Side-chain swaps in a minibinder against a toluene tolerance protein

The target was a toluene tolerance protein from Alphaproteobacteria, possibly a single domain of it.

Target sequence: MQKIISDTYDVERMLFLIIGESWKVSEDKPRANLKKVFEEYIANNYIRRFSSIKKLEFDKLNIKKVSNNYLMAKTKLIINSNDEVALSYLLNQTNKNWKIFDVLIDGSISEIATKKSEFKSFTKENDLRPLLEALKKKNSMLLKN

Starting minibinder: MEEEIELEEKKFEKLLESLKDPSLAKVIKVILGPMREIYSYLAKNLGIDPEPFWKSFIKAVEEFVKENQ

The predicted pose of the binder on its target:
Amino acid sequence: MQKIISDTYDVERMLFLIIGESWKVSEDKPRANLKKVFEEYIANNYIRRFSSIKKLEFDKLNIKKVSNNYLMAKTKLIINSNDEVALSYLLNQTNKNWKIFDVLIDGSISEIATKKSEFKSFTKENDLRPLLEALKKKNSMLLKN
Amino acid sequence: MEEEIELEEKKFEKLLESLKDPSLAKVIKVILGPMREIYSYLAKNLGIDPEPFWKSFIKAVEEFVKENQ
């Protein structure tokens, strides 16, 4: 599961958007470590969210190019035959590869904005270790459920 | 269950080959890939039927291809 996240999500761009300057000023090895643990975090959240769903269906797909390097893809999921959730995927193109860097839930709730708020207390300007350890703990807790 | 997943994957790949813009095929795979992998995992480990997801996924892509041809 972590491999498909690495192949489809622009995790470096996501981390830059979530923790900003702390990501930019960090060295390559701490950045690679955090990237790997964050990819696991995304994967574990997918598994947890979907493990309570007994039936999932797609309703439709709409893809609009916003600019040469930016796309929005809209879909609607039907959950357990009753509930609907609208998802808008934001994708950017780097080196001819399209990857997801944000997901908007019901057209307005950004995963990036939510994580930026959630991770603020673990974000230090020159030290990725507090966030790295927090994400390792969150991953451990997600796997126990 | 593996044979059903393989058949749906072949149908999906042929559908994407019909798109005029090959970059759209890549975008579609990127959007839907994580959910597809999760349902394959859940089907193997929890006995959840992946067919409704695959049928509706293929139908949504078919409608998109039709509207963008």
């Amino acid at each position: 599961m972590q491999k498909i996240i690495s192949d489809t999500y622009d995790v470096e761009r996501m981390l830059f958007l979530i923790i900003g300057e702390s990501w930019k000023v960090s060295e390559d090895k701490p950045r690679a470590n955090l990237k790997k643990v964050f990819e696991e975090y995304i994967a574990n959240n997918y598994i947890r969210r979907f493990s309570s769903i007994k039936k999932l269906e797609f309703d439709k797909l709409n893809i609009k190019k916003v600019s040469n390097n930016y796309l929005m893809a809209k879909t609607k999921l039907i959950i357990n035959s009753n509930d609907e959730v609208a998802l808008s995927y934001l994708l950017n193109q780097t080196n001819k590869n399209w990857k997801i860097f944000d997901v908007l839930i019901d057209g307005s709730i950004s995963e990036i904005a939510t994580k930026k708020s959630e991770f603020k207390s673990f974000t230090k300007e020159n030290d990725l270790r507090p966030l790295l350890e927090a994400l390792k703990k969150k991953n451990s807790m997600l796997l126990k459920n | 269950m593996e044979e059903e997943i393989e058949l749906e994957e072949k149908k999906f790949e042929k559908l994407l080959e019909s798109l005029k813009d090959p970059s759209l095929a890549k975008v579609i795979k990127v959007i839907l890939g994580p959910m597809r992998e999760i349902y394959s995992y859940l089907a193997k480990n929890l006995g959840i039927d992946p067919e409704p997801f695959w049928k509706s996924f293929i139908k949504a892509v078919e409608e998109f291809v039709k509207e963008n041809q």

All structures and binding outcomes here were predicted by computation, and none was measured.

The first step swapped the binder's Ser23 to Asp, Tyr41 to Glu and Phe57 to Arg. These had respectively grazed the target's Trp98, rested on its Ile47 and leaned on its Phe58. Predicted affinity stayed about level with the parent, the best design so far, so the swaps were dropped. Asp23 formed a salt bridge with target Lys65 and a hydrogen bond to Trp98, Arg57 still reached Phe58, and Glu41 found no stable partner. Gains and losses may have cancelled.

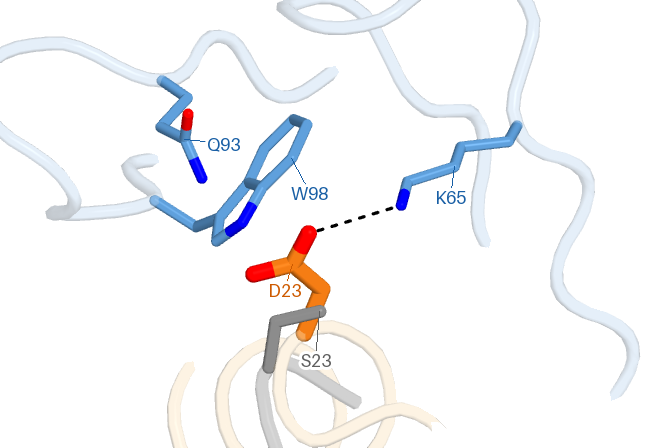
Ser23 to Asp near target Lys65, Gln93 and Trp98, with the old side chain gray, the new one orange and target residues blue. Only one of the repeated predictions is pictured each time, with dashes for its possible hydrogen bonds; the text counts only contacts that most of the models share.

The second step swapped Glu37 to Asp, Leu42 to Ala and Phe53 to Leu. Glu37 had touched target Met1 and Ile4, and Leu42 target Phe50 and Ser51. Phe53 had lain against target Leu56 and Phe58, with a backbone-to-backbone hydrogen bond to Leu56. Next to the parent, this variant was predicted to bind far worse. It could not be placed reliably, so no contacts explained the loss, though shrinking all these side chains perhaps removed too much packing.

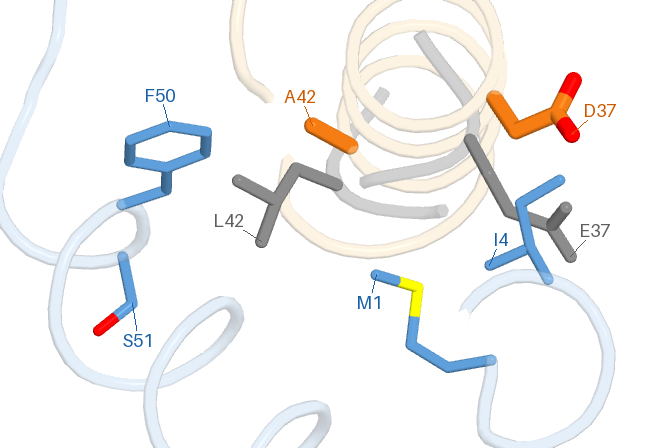
Glu37 to Asp and Leu42 to Ala, laid onto the parent's pose, with target Met1, Ile4, Phe50 and Ser51.

Next came Ile38 to Glu, Pro52 to His and Phe64 to Val. Ile38 had sat among target Met1, Tyr46 and Phe50, Pro52 beside target Lys55, and Phe64 against target Leu61 and Ile63. Predicted binding was impaired. His52 added target Glu57, Val64 kept only Leu61, and Glu38 lay against target Tyr46, Ile47 and Phe50. Either a charge in that nonpolar patch or the lost ring could have been costly.

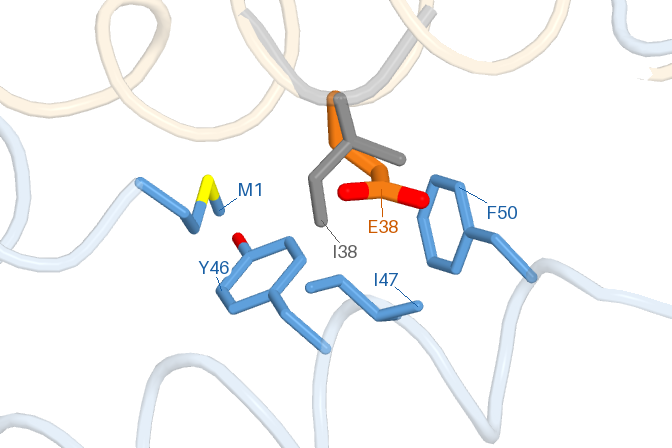
Ile38 to Glu with target Met1, Tyr46, Ile47 and Phe50.

The fourth step swapped only Val30 to Ala. The valine had nestled against target Thr8, Leu91 and Ile100. Computed affinity stayed about level, and the parent was kept. The binder shifted, bringing Ala30 to target Trp98 and binder Ile31 to target Ile63 and Leu71. This repacking may have compensated for the smaller side chain.

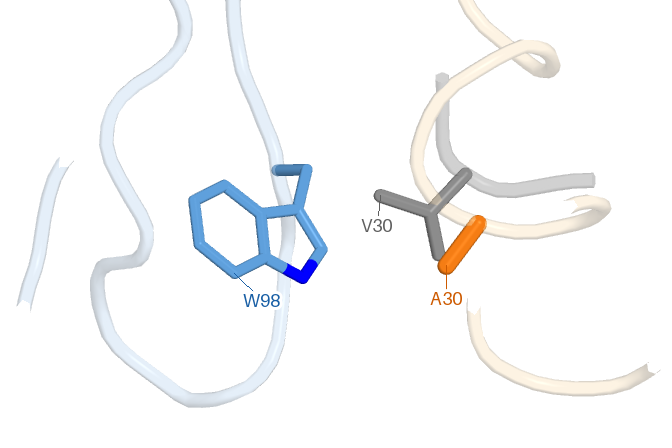
Val30 to Ala with target Trp98, the old binder laid onto the new pose.

The fifth step swapped Lys26 to Gln, where the lysine had hydrogen-bonded to target Asn97. This variant was predicted to bind better and became the parent. Gln26 settled against target Asn97 and Trp98, while binder Ser23 gained a hydrogen bond to Trp98. A neutral amide probably suited this loop-and-strand edge better than a positive charge close to target Lys96 and Lys99.

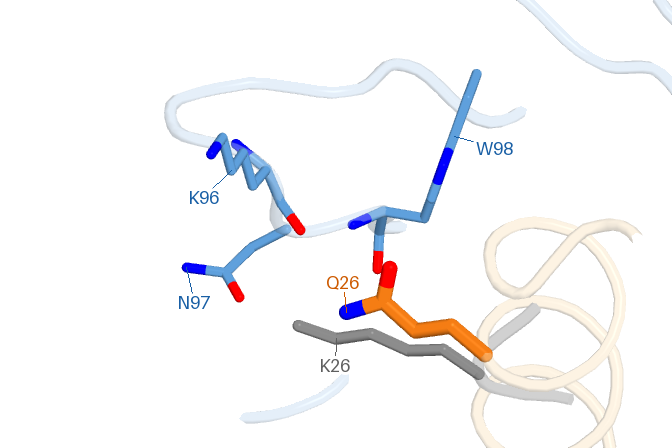
Lys26 to Gln with target Lys96, Asn97 and Trp98.

Phe64 to Val was then tried alone. In this parent the ring spanned target Leu61, Asn62 and Ile63. Modelled binding was impaired. Val64 reached only Leu61, apparently being too short to cover that stretch of strand. This swap could thus explain at least part of the third step's loss.

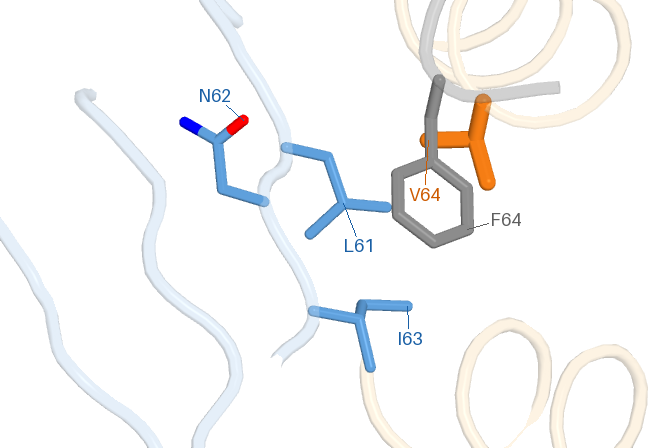
Phe64 to Val with target Leu61, Asn62 and Ile63.

The seventh step swapped Gly33 to Pro, Phe53 to Val and Phe57 to Leu. Gly33 had brushed target Ile4, both rings had met target Phe58, and Phe53 had also met Leu56. Predicted affinity fell. The binder docked differently, with Pro33 at target Phe58, Val53 skimming Asn97, and Leu57 at Ile4 and Thr8. A helix-straining proline beside binder Pro34, or the missing rings, might have undone the original fit.

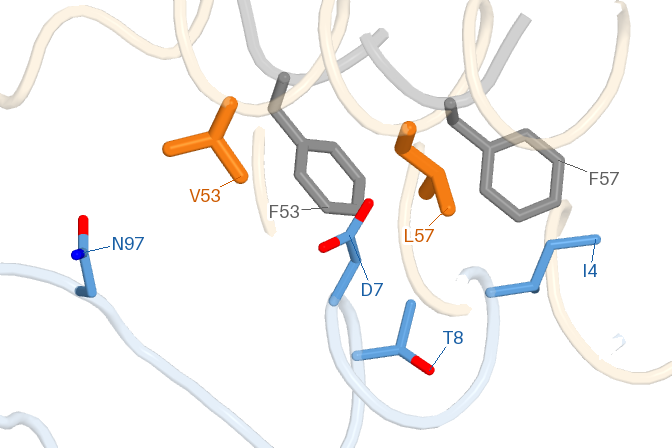
Phe57 to Leu and Phe53 to Val with target Ile4, Asp7, Thr8 and Asn97, the old binder laid onto the new pose.

The eighth step swapped Glu37 to Ser, Tyr41 to Asn and Phe53 to Gln. The old residues had touched, in turn, the target's Ile4, its Met1, and its Leu56 and Phe58. The variant was expected to bind worse than the parent. The pose changed again: Ser37 met target Leu61, Asn41 met Ile63, and Gln53 hydrogen-bonded to the backbone of Asp7. Smaller polar side chains probably could not hold the original nonpolar contacts.

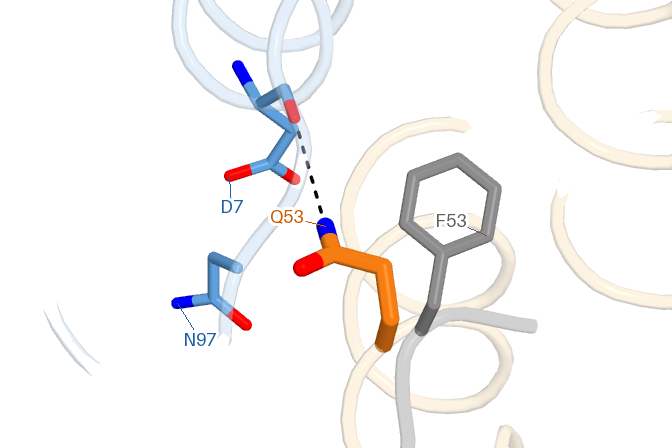
Phe53 to Gln with target Asp7 and Asn97, the old binder laid onto the new pose.

The ninth step swapped Ser23 to Glu, Tyr39 to Leu and Ile48 to Leu. Ser23 had hydrogen-bonded to target Trp98, Tyr39 had rested on target Leu56, and Ile48 had just reached target Ile53 and Lys54. Predicted binding improved, making this the parent. Glu23 kept the hydrogen bond and added a salt bridge to target Lys65, Leu48 met Ile53 and Lys54 more fully, and Leu39 only grazed Leu56. Binder Gln26 gained hydrogen bonds to target Asn97 and the Lys96 backbone. The salt bridge may have helped, but Asp23 had made it without a net gain, and no swap was isolated.

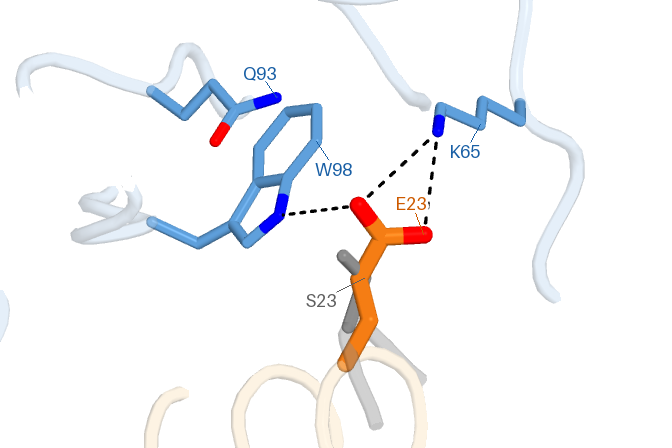
Ser23 to Glu with target Lys65, Gln93 and Trp98.

Then came Ile31 to Val and Phe53 to His. Ile31 had touched target Ala73 and Tyr89, while Phe53 had lain along target Leu56, Glu57 and Phe58. Computed affinity fell steeply. Val31 kept its partners and added target Leu91. His53 touched target Lys55 and Leu56 and bonded to the Leu56 backbone, but left Phe58, as did binder Ser56 and Ala60. Uncovering Phe58 seemed the likelier cause, though the valine could have contributed.

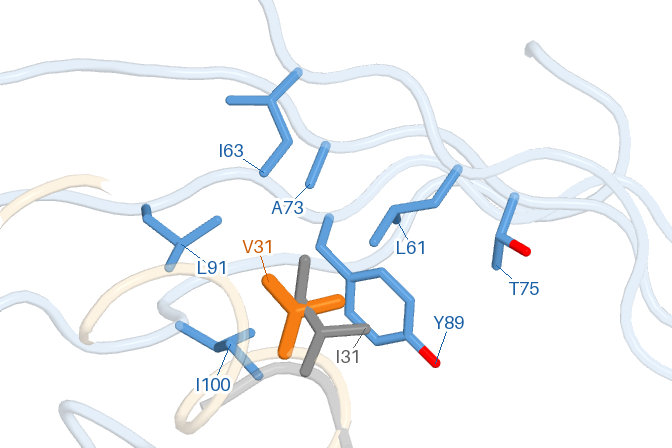
Ile31 to Val with target Leu61, Ile63, Ala73, Thr75, Tyr89, Leu91 and Ile100.

The eleventh step swapped Leu24 to Val and Pro34 to Thr. Leu24 had touched target Ile63, and Pro34 had fitted against target Ile5, Thr8 and Tyr46. The variant was predicted to bind worse. Val24 retained Ile63, but Thr34 made only glancing contacts, and binder Glu23 and Gln26 lost hydrogen bonds to target Asn97 and Trp98. Proline's compact nonpolar ring may have fitted the target's helices more snugly.

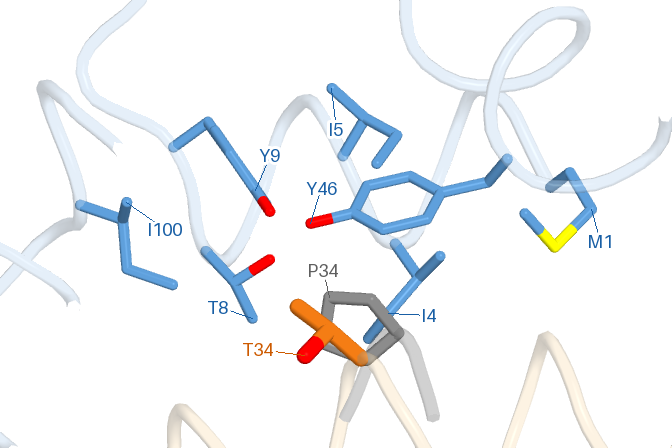
Pro34 to Thr with target Met1, Ile4, Ile5, Thr8, Tyr9, Tyr46 and Ile100.

The twelfth step swapped Leu42 to Glu and Phe57 to Ala, which had touched target Phe50 and Phe58 respectively. Modelled binding was roughly preserved, and the parent stayed. Glu42 had no lasting contact, whereas Ala57 still met Phe58, now joined by binder Leu32. Neither original side chain seemed essential, perhaps because other residues took up the packing.

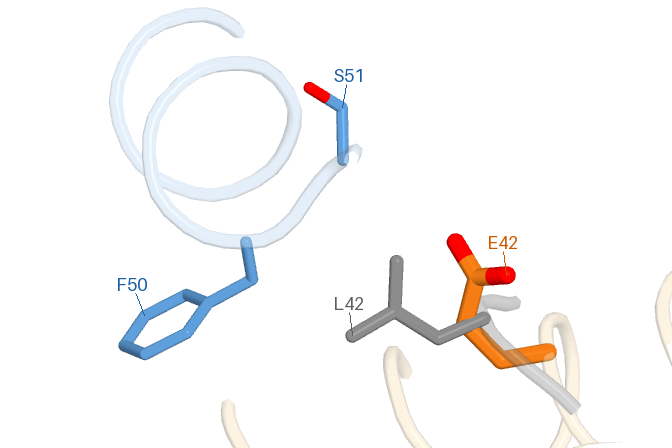
Leu42 to Glu with target Phe50 and Ser51.

Leu39 to Lys followed, at a position that had only brushed target Leu56. Predicted affinity dropped sharply. Lys39 pressed against Leu56, while binder Gln26, farther along the interface, lost hydrogen bonds to target Lys96, Asn97 and Trp98. Since tyrosine and leucine had both been accommodated, the likely problem was a charge in nonpolar surroundings. A lightly contacting position could still be sensitive.

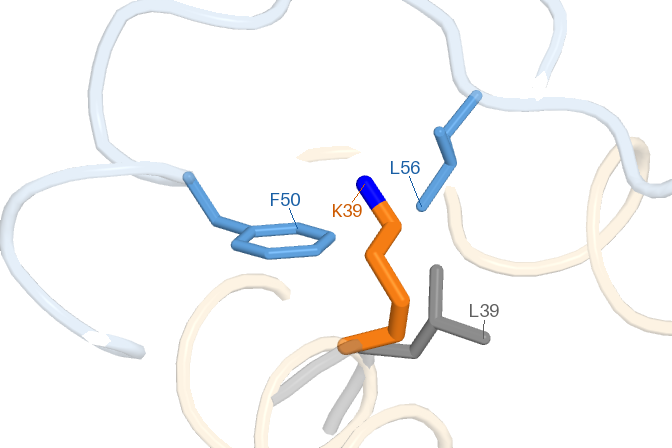
Leu39 to Lys with target Phe50 and Leu56.

The fourteenth step swapped Tyr41 to His, Ser56 to Asn and Phe57 to Trp. Tyr41 had touched target Ile47. Ser56 and Phe57 had both met target Phe58, the serine hydrogen-bonding to its backbone. This variant was expected to bind worse. His41 scarcely reached Ile47 and Trp57 stayed on Phe58, while Asn56 moved to target Glu57 without that hydrogen bond. Losing the bond, or crowding from larger side chains, may have loosened this edge.

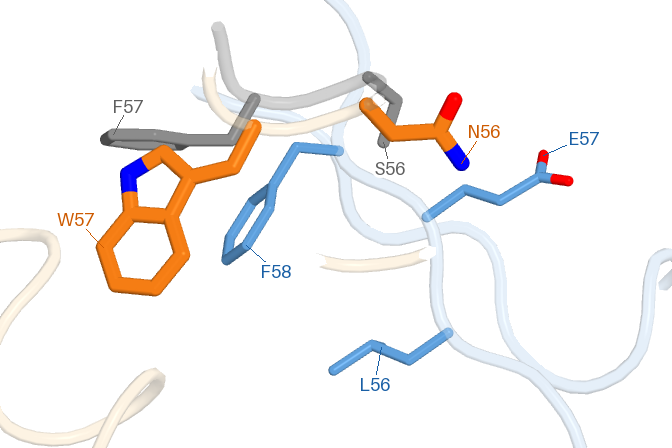
Ser56 to Asn and Phe57 to Trp with target Leu56, Glu57 and Phe58.

The fifteenth step swapped Gln26 to His, Leu48 to Tyr and Phe64 to Tyr. Gln26 had hydrogen-bonded to target Asn97 and the backbones of Lys96 and Trp98. Leu48 had touched target Ile53 and Lys54, and Phe64 target Leu61 through Ile63. Predicted binding was impaired. His26 stayed near but made none of those bonds. Tyr48 and Tyr64 bonded to the target backbone at Leu56 and Ile63, but left Ile53 and Leu61 respectively. The new bonds apparently did not repay the losses.

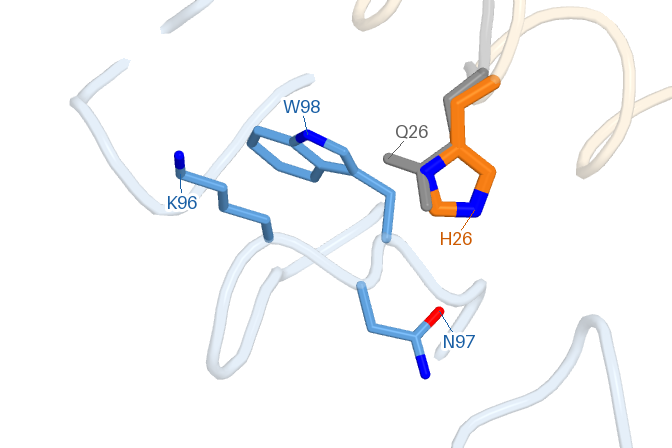
Gln26 to His with target Lys96, Asn97 and Trp98.

The sixteenth step swapped Met35 to Trp and Leu46 to Tyr. Met35 had touched target Phe50 and Leu77, and Leu46 target Ser51. Computed affinity rose, and the variant became the parent. Trp35 kept the methionine's partners, added target Tyr46 and Leu56, and hydrogen-bonded to target Tyr89. The binder's new Tyr46 simply stayed at Ser51. The indole probably filled this nonpolar pocket better, though it was never tested alone.

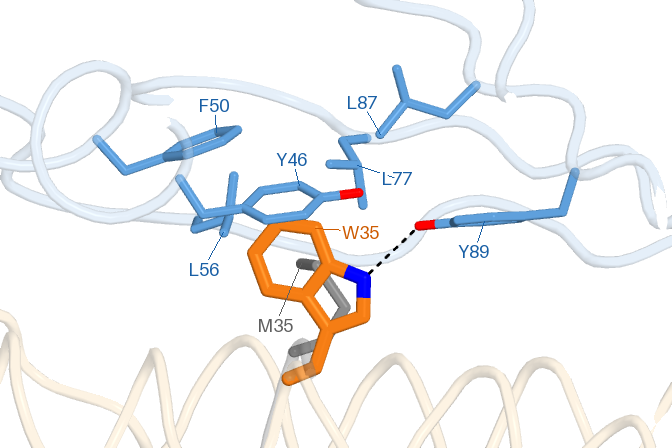
Met35 to Trp with target Tyr46, Phe50, Leu56, Leu77, Leu87 and Tyr89.

Next were Ile38 to Leu and Pro52 to Lys. Ile38 had touched target Met1 and Tyr46, and Pro52 target Lys55. The variant was predicted to bind worse than the parent. Leu38 added target Ile47 and Phe50, and Lys52 traded Lys55 for target Glu57. These contacts did not explain the loss, a reminder that touching more residues need not mean fitting better.

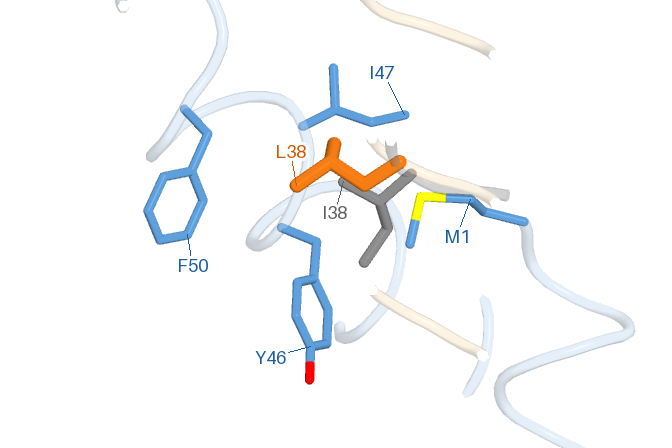
Ile38 to Leu with target Met1, Tyr46, Ile47 and Phe50.

The eighteenth step swapped Gln26 to Glu and Ser56 to Thr. Gln26 had hydrogen-bonded to the target backbone at Lys96 and Trp98, and Ser56 at Phe58. Modelled binding was about preserved, and the parent remained. Glu26 kept the Trp98 bond but lost the one to Lys96, while Thr56 kept its bond and also touched target Glu57. Similar shapes and a retained hydroxyl likely made these swaps tolerable.

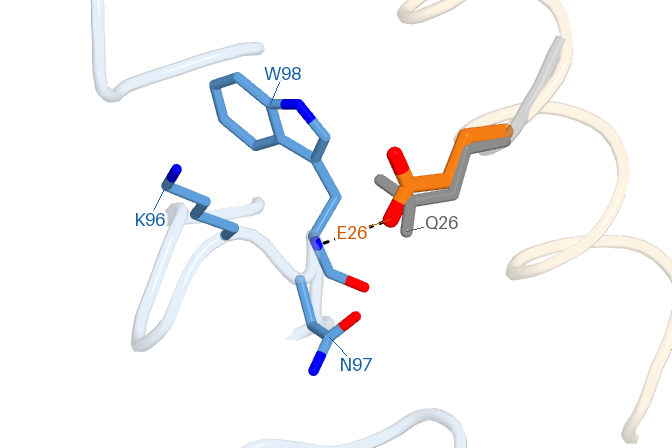
Gln26 to Glu with target Lys96, Asn97 and Trp98.

The best design was therefore that of the sixteenth step, carrying Glu23, Gln26, Trp35, Leu39, Tyr46 and Leu48. It was predicted to bind far better than the start, with a confidently modelled interface.

Final sequence: MEEEIELEEKKFEKLLESLKDPELAQVIKVILGPWREILSYLAKNYGLDPEPFWKSFIKAVEEFVKENQ

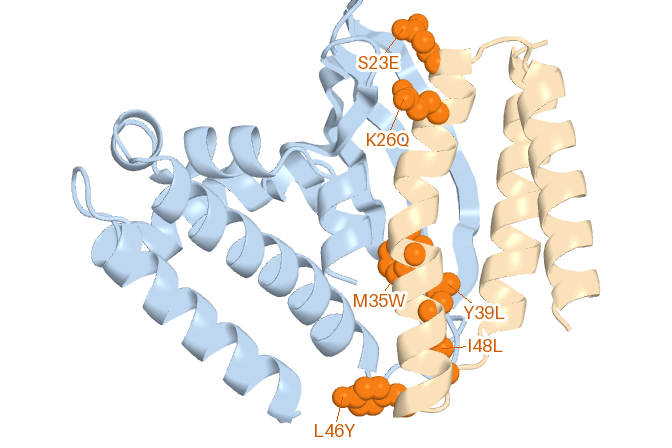
The final complex, with the target pale blue, the binder pale orange and side chains differing from the start as orange spheres.

For this target, the predictions favored a nonpolar face on the binder's second helix. Val27, Ile28 and Ile31 covered the target's strands, Pro34 and Ile38 met its helices, and Trp35 filled the pocket around target Phe50, Leu77 and Tyr89. On the third helix they favored phenylalanine at 64 and, apparently, at 53: every variant replacing Phe53 fared worse, although each carried other swaps too.

At the edges, the predictions favored glutamine over lysine at binder position 26, with glutamate tolerated. The best design also had an acid at 23 facing target Lys65 and a small hydroxyl at 56 bonding to the target's Phe58 backbone. Binder positions 30, 41, 42 and 57 accepted some substitutions. The clearest things to avoid were lysine at 39 and valine at 64, while combined swaps also cautioned against a charge at 38 and against removing Pro34 or Pro52.